# Nanobody mutations against a DUF6193 family protein

The target is a DUF6193 family natural product biosynthesis protein from Streptomycetaceae.

Target sequence: MSDPLSQAWDFQLRAAADQDEYCRVPGRSWIPPILEDLVLAARNTPLSRYYPFTSHASLRFSTGPRWWLGDGEVLAHAIALVPEGHYLVHTQASPDRPPTVELETASAEEALARLAELASSSS

Starting nanobody, numbered sequentially along the chain: DVQLVESGGGSVQAGGSLRLSCAASGKTDSIDIMGWFRQAPGKEREGVAAGFRIIRYLYYADSVKGRFTVSLDNAENTVYLQMNSLKPEDTALYYCAAVERDTTNPESNSWKIYWGQGTQVTVSS

Here is the predicted structure of the unmutated complex.
């Protein structure tokens, strides 16, 4: 029986993979891209200590397994993959304000390294 | 539940302009992305343009860049498509789409795309 953190990562990988079939439909060009490869890559970074989830167009992270029930807090920093295949690392410091873009890059590795740096600096 | 209603289609001469509107109603709080697809007879549906409400990102297909402009009115839950310099190959049925994506709760996840009924755009030579 895996622990809650491993279960959260396994679920997000499965959810991303299950959505992959939908995203392969022709004509879906701006429908949010498949995040499975990004989730796999993120699990190999210091972000692996956080609980991943997808909300809207972003891969986000929390400090607890069920933040929507008050168990943990959502990190202000997140990463989106846009239709052109670029990663946007963004921060929403306040729910009342739009996010600011920290980095836009074609490199998943660069985006995840930046996100991991931001996450550790804020904690 | 979300309902989408398009308007603004019609017939124009090549080089003309049209403006499409799509208003969303219902439970729109979880909708982040709104945009446009089109389908010409005998062809696959293709994405045209979209706006990402939260990160404020705009997407355009290469075939429409510089001619079409997508915009969002978040207060009215409405997406617009301004189509300038129209060409006969832009002739198609244009569909509004809205996207919901949330995998927060492991016991339920959602990926939903809502579609409008479509509005015809016809561009004559």
């Amino acid at each position: 029986m895996s622990d809650p953190l491993s279960q959260a990562w396994d679920f997000q990988l499965r959810a991303a993979a299950d959505q992959d079939e939908y995203c392969r439909v022709p004509g879906r060009s701006w429908i949010p891209p498949i995040l499975e490869d990004l989730v796999l890559a993120a699990r190999n970074t210091p972000l692996s200590r956080y609980y991943p989830f997808t909300s809207h167009a972003s891969l986000r992270f929390s400090t607890g397994p069920r933040w929507w029930l008050g168990d943990g807090e959502v990190l202000a920093h997140a990463i989106a993959l846009v239709p052109e295949g670029h990663y946007l690392v963004h921060t929403q410091a306040s729910p009342d304000r739009p996010p600011t873009v920290e980095l836009e890059t074609a490199s998943a590795e660069e985006a995840l390294a930046r996100l991991a740096e931001l996450a550790s600096s804020s904690s | 539940d979300v309902q989408l209603v398009e308007s603004g289609g019609g017939s124009v001469q090549a080089g003309g302009s049209l403006r499409l509107s799509c208003a969303a109603s219902g439970k729109t709080d979880s909708i982040d992305i709104m945009g446009w697809f089109r389908q010409a007879p005998g062809k696959e549906r293709e994405g045209v343009a979209a706006g990402f409400r939260i990160i404020r990102y705009l997407y355009y297909a290469d075939s429409v860049k510089g001619r079409f402009t997508v915009s969002l009115d978040n207060a009215e839950n409405t997406v617009y498509l301004q189509m300038n310099s129209l060409k006969p190959e832009d002739t198609a049925l244009y569909y509004c789409a809205a996207v919901e994506r949330d995998t927060t709760n492991p016991e339920s996840n959602s990926w939903k795309i809502y579609w409008g009924q479509g509005t015809q755009v016809t561009v004559s030579s």

All structures and binding effects here are computed predictions, untested by experiment.

## A97F

Q: What happens when the binder's CDR3 takes the mutation A97F?

A: It is predicted to weaken binding greatly relative to the starting baseline. A97 rests against target W30, and with phenylalanine there the nanobody has no reliable modeled placement. The space beside W30 probably cannot hold a bulky side chain.

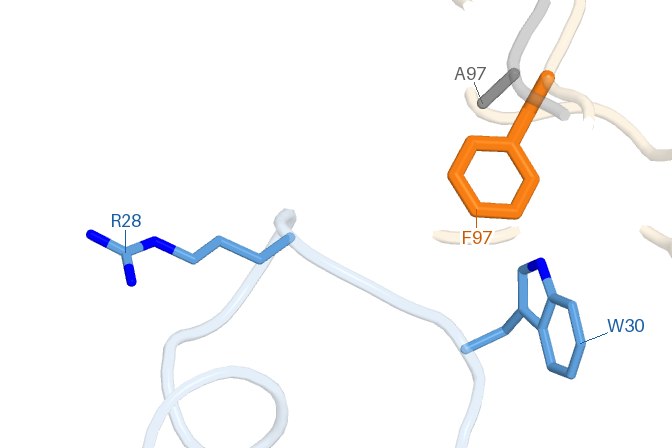
A97F near target R28 and W30, with the old side chain gray, the new one orange and target residues blue. In every panel, a dashed line is a polar contact in that particular model; the text counts only contacts that most of the models share.

## Y59G

Q: How does Y59G, in CDR2, affect the design?

A: This mutation is predicted to be very harmful. Y59 lies against target W30, P83 and E84, whereas the glycine design settles into no dependable binding arrangement. Removing the ring likely strips away packing that links these target loops.

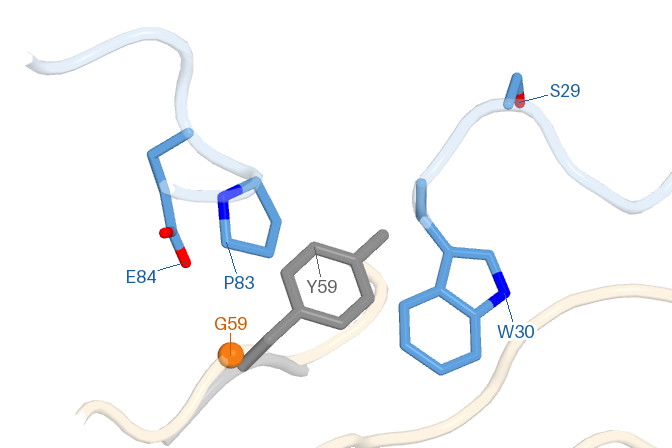
Y59G with target S29, W30, P83 and E84.

## P106M

Q: What does P106M do in CDR3?

A: It is predicted to be harmless but no improvement, so the baseline keeps proline. P106 touches target F11 and W68, while methionine meets Q7, A8 and F11. Binder G47 also gains a backbone hydrogen bond to target S29. The gains and losses may roughly cancel.

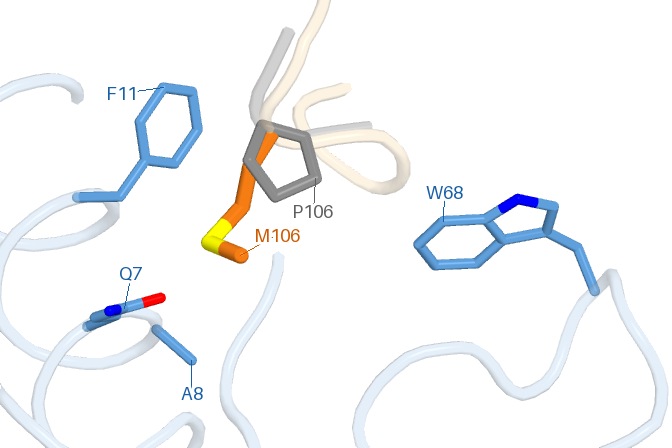
P106M with target Q7, A8, F11 and W68.

## F52G

Q: How does the design with F52G in CDR2 compare with the baseline?

A: Binding is predicted to weaken sharply. F52 sits against target A57 and P83, and no trustworthy complex emerges with glycine. The ring probably supplies hydrophobic packing, and glycine may also loosen the loop.

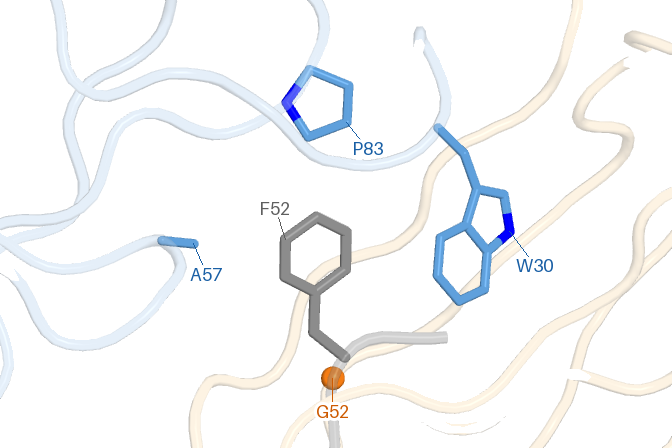
F52G with target W30, A57 and P83.

## N109S

Q: What follows from N109S in CDR3?

A: It is predicted to strengthen binding, and this design becomes the baseline. N109 presses against target F11, which serine only grazes, and binder P106 loses contact with target W68. These losses do not explain the improvement, though a smaller polar side chain may be easier to accommodate.

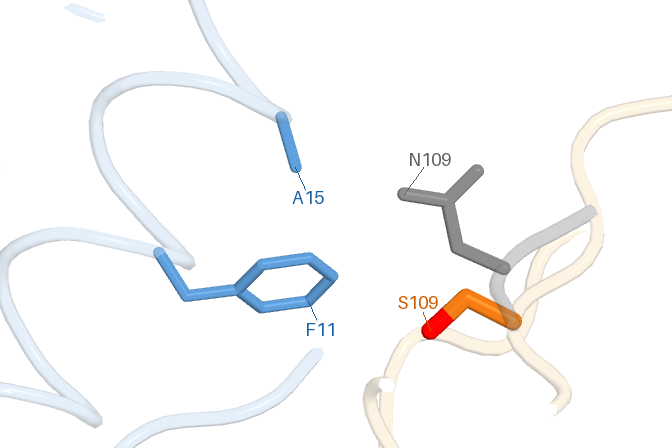
N109S with target F11 and A15.

## Y59K

Q: With N109S in place, what is the effect of Y59K in CDR2?

A: The mutation is predicted to weaken binding greatly. Lysine still reaches target W30 and P83 but loses E84, despite their opposite charges. Binder I33 and W36 lose their interactions with target W30, and binder Y57 leaves target L88. A flexible, charged chain seems a poor substitute for a flat ring here.

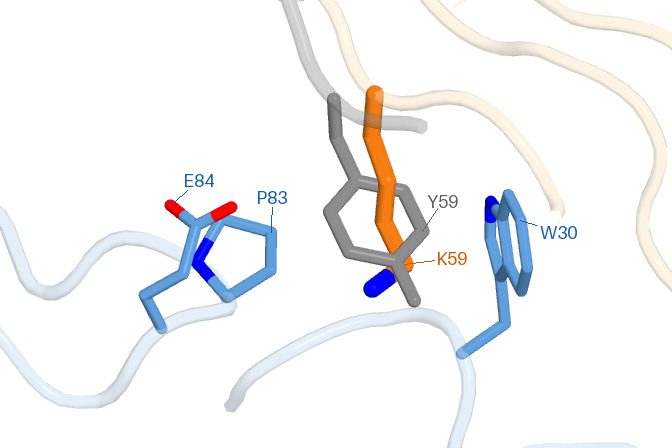
Y59K with target W30, P83 and E84.

## I113G

Q: How does the design fare with I113G in CDR3?

A: This change is predicted to be harmful. I113 contacts target Y22 and I31, while glycine makes no lasting contact. Binder R45 gains a hydrogen bond to the backbone of target G27, but binder W36 loses its backbone bond to target W30. The lost hydrophobic packing plausibly outweighs the gains elsewhere.

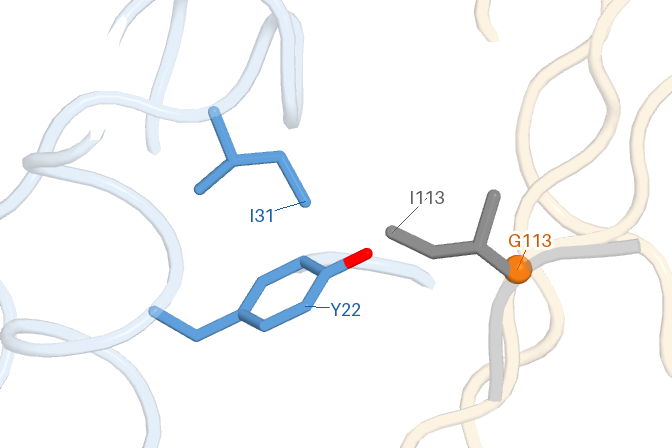
I113G with target Y22 and I31.

## Y59T

Q: What does Y59T do in CDR2?

A: It is predicted to weaken binding, though less severely than glycine or lysine. Threonine retains packing with target W30 and P83 and hydrogen-bonds to E84. However, binder I33 and W36 lose their hold on target W30, and binder Y57 leaves target P83. The new hydrogen bond may partly offset the missing ring.

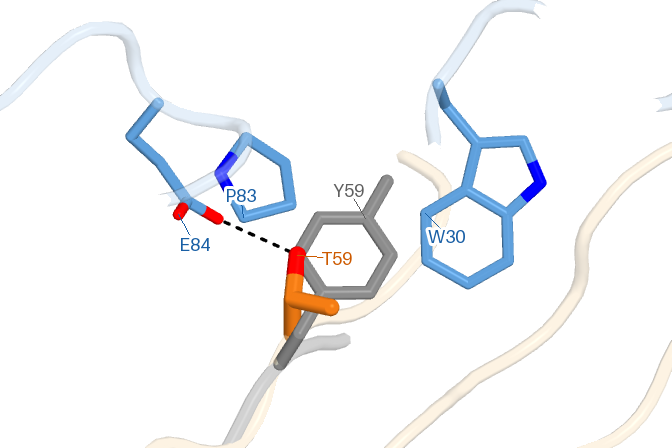
Y59T with target W30, P83 and E84.

## Y59L and N105R

Q: What happens when Y59L in CDR2 accompanies N105R in CDR3?

A: Together they are predicted to be very harmful. Leucine keeps target W30 and P83 but gives up E84, while arginine touches target W68 as asparagine does. Binder Y57 also loses packing with target E84, and binder W36 its bond to target W30. Losing tyrosine is a plausible cause, given the other mutations at 59, but neither change is isolated.

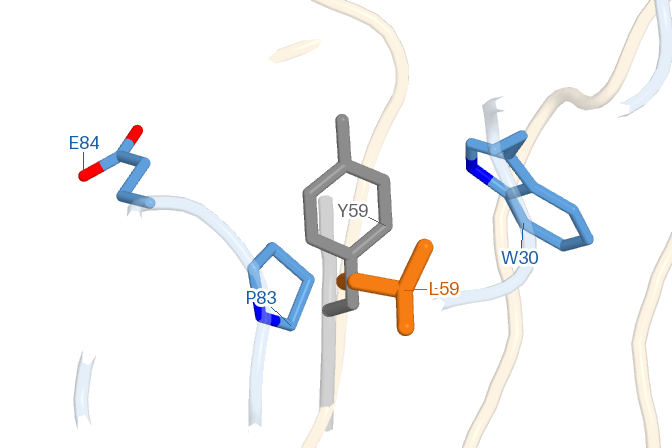
Y59L with target W30, P83 and E84.

## G35F

Q: How does G35F, in CDR1, affect the design?

A: It is predicted to weaken binding substantially. G35 only brushes target W30, while phenylalanine lies against W30 and I31. Meanwhile, binder I33 and W36 lose their interactions with target W30, and binder D32 its hydrogen bond to the backbone of target A57. The added ring probably crowds W30 out of its preferred position.

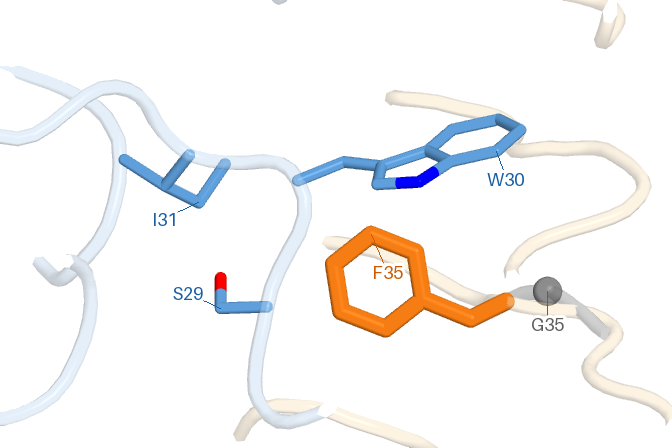
G35F with target S29, W30 and I31.

## R101E and N105D

Q: What results from pairing R101E with N105D in CDR3?

A: The pair is predicted to strengthen binding greatly, and both join N109S in the baseline. R101 hydrogen-bonds to the backbone of target P32. Glutamate instead bonds to target S55 and the H56 backbone, and nestles against both residues. Binder position 105 stays against target W68.

The nanobody also shifts: its E44 meets target P26 and its R45 bonds to the backbone of target G27, while its D32 releases target H56 and A57. A carboxylate may suit the hydrogen-bond donors around S55 and H56, but neither mutation can be credited alone.

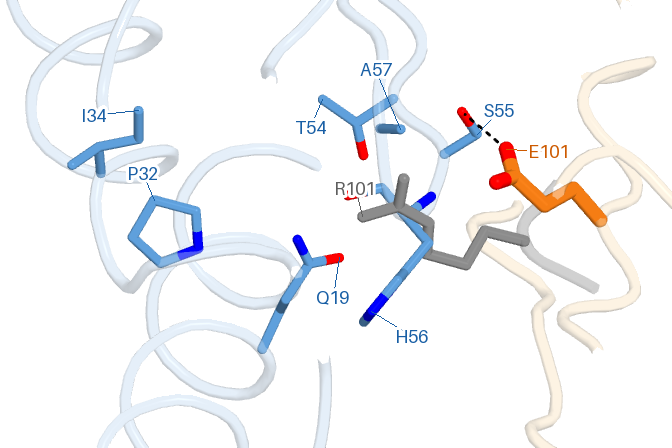
R101E with target residues including P32, S55 and H56.

## I33V

Q: Against this baseline, what does I33V do in CDR1?

A: Binding is predicted to weaken. Both side chains touch target W30, so the contacts do not explain the difference. Valine, one carbon smaller, may fill the space less snugly.

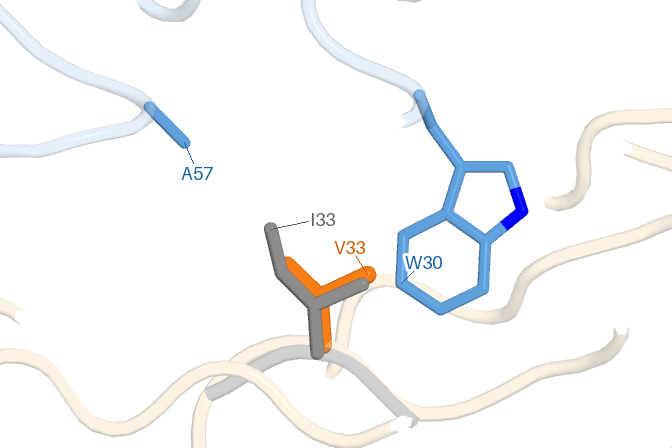
I33V with target W30 and A57.

## G35E and S108F

Q: How does the design with G35E in CDR1 and S108F in CDR3 fare?

A: The combination is predicted to be very harmful. Glutamate presses against target W30, which loses its interactions with binder I33 and W36. S108 makes a backbone hydrogen bond to target Q12, whereas phenylalanine has no consistent partner. Crowding at W30 would echo G35F, but either mutation could contribute.

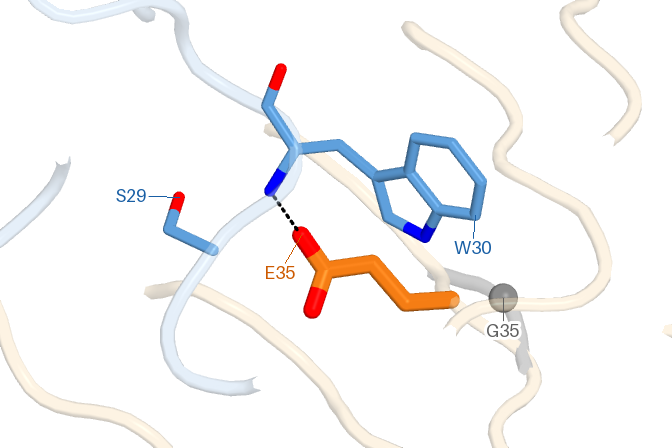
G35E with target S29 and W30.

## I55W and A97I

Q: What is the effect of I55W in CDR2 together with A97I in CDR3?

A: They are predicted to weaken binding greatly. Tryptophan keeps target A80 and H90 and adds A57 and P99, while binder position 97 still touches target W30. The nanobody shifts, losing its W36 bond to W30 and its packing with target S29 and P26. Excess bulk at 97 would agree with A97F, although the two effects cannot be separated.

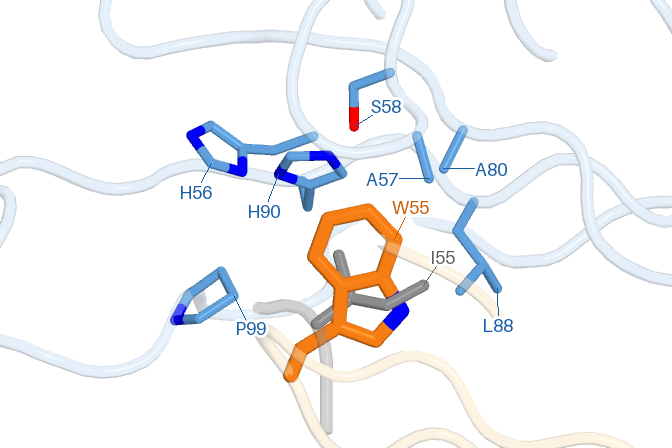
I55W with target residues including A57, A80, H90 and P99.

## Y59V and T103W

Q: What follows from Y59V in CDR2 plus T103W in CDR3?

A: This pair is predicted to be very harmful. Valine retains target P83 but loses W30 and E84, and binder Y57 trades its hydrogen bond with target E84 for one with target E104. Tryptophan keeps target F53 and adds S55, R60 and W67. The missing tyrosine may again be responsible, but the effect of T103W alone is unknown.

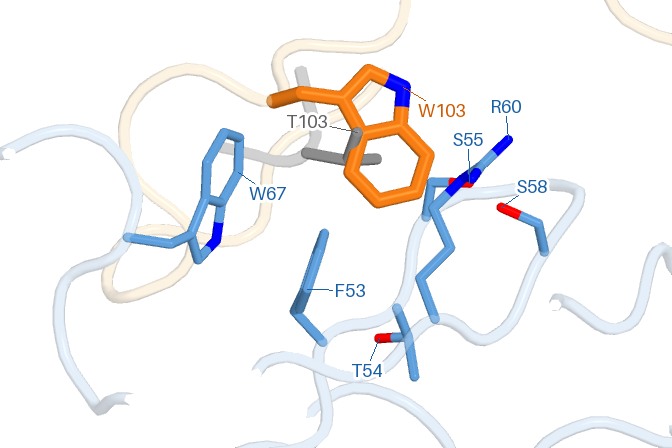
T103W with target residues including F53, S55, R60 and W67.

## The best design overall

The best design carries R101E, N105D and N109S, and is predicted to bind far more strongly than the starting nanobody.

Final sequence: DVQLVESGGGSVQAGGSLRLSCAASGKTDSIDIMGWFRQAPGKEREGVAAGFRIIRYLYYADSVKGRFTVSLDNAENTVYLQMNSLKPEDTALYYCAAVEEDTTDPESSSWKIYWGQGTQVTVSS

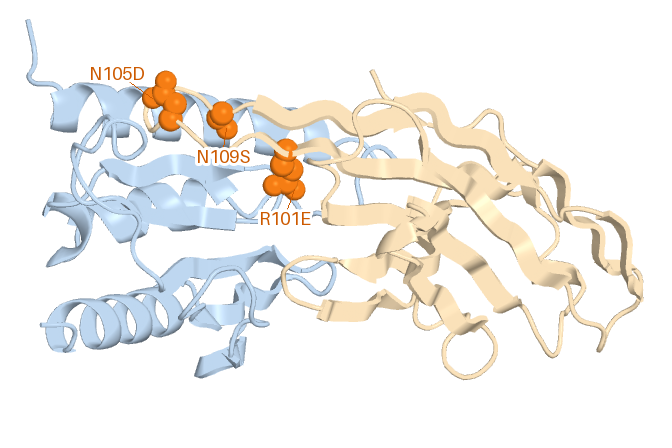
The whole final complex, with the target pale blue, the binder pale orange and the mutated side chains as orange spheres.

## What this target wants from a binder

The predictions favor a close fit around target W30. On the binder, that means small residues at G35 and A97, isoleucine rather than valine at 33, and an intact W36 backbone hydrogen bond. They also favor aromatic F52 and Y59 against target P83, with Y59 spanning W30 and E84 too, and a hydrophobic side chain at binder 113.

Elsewhere in CDR3, the predictions favor acidic E101 and D105 as a pair, with small, polar S109. In the final model, E101 hydrogen-bonds to target S55 and H56, D105 rests on target W68, and S109 hydrogen-bonds to target T54.

The changes to avoid, on these predictions, are adding bulk at binder 35 or 97, replacing Y59, and reducing F52 or I113 to glycine. Added contacts do not ensure stronger predicted binding, particularly when the fit around target W30 is disturbed.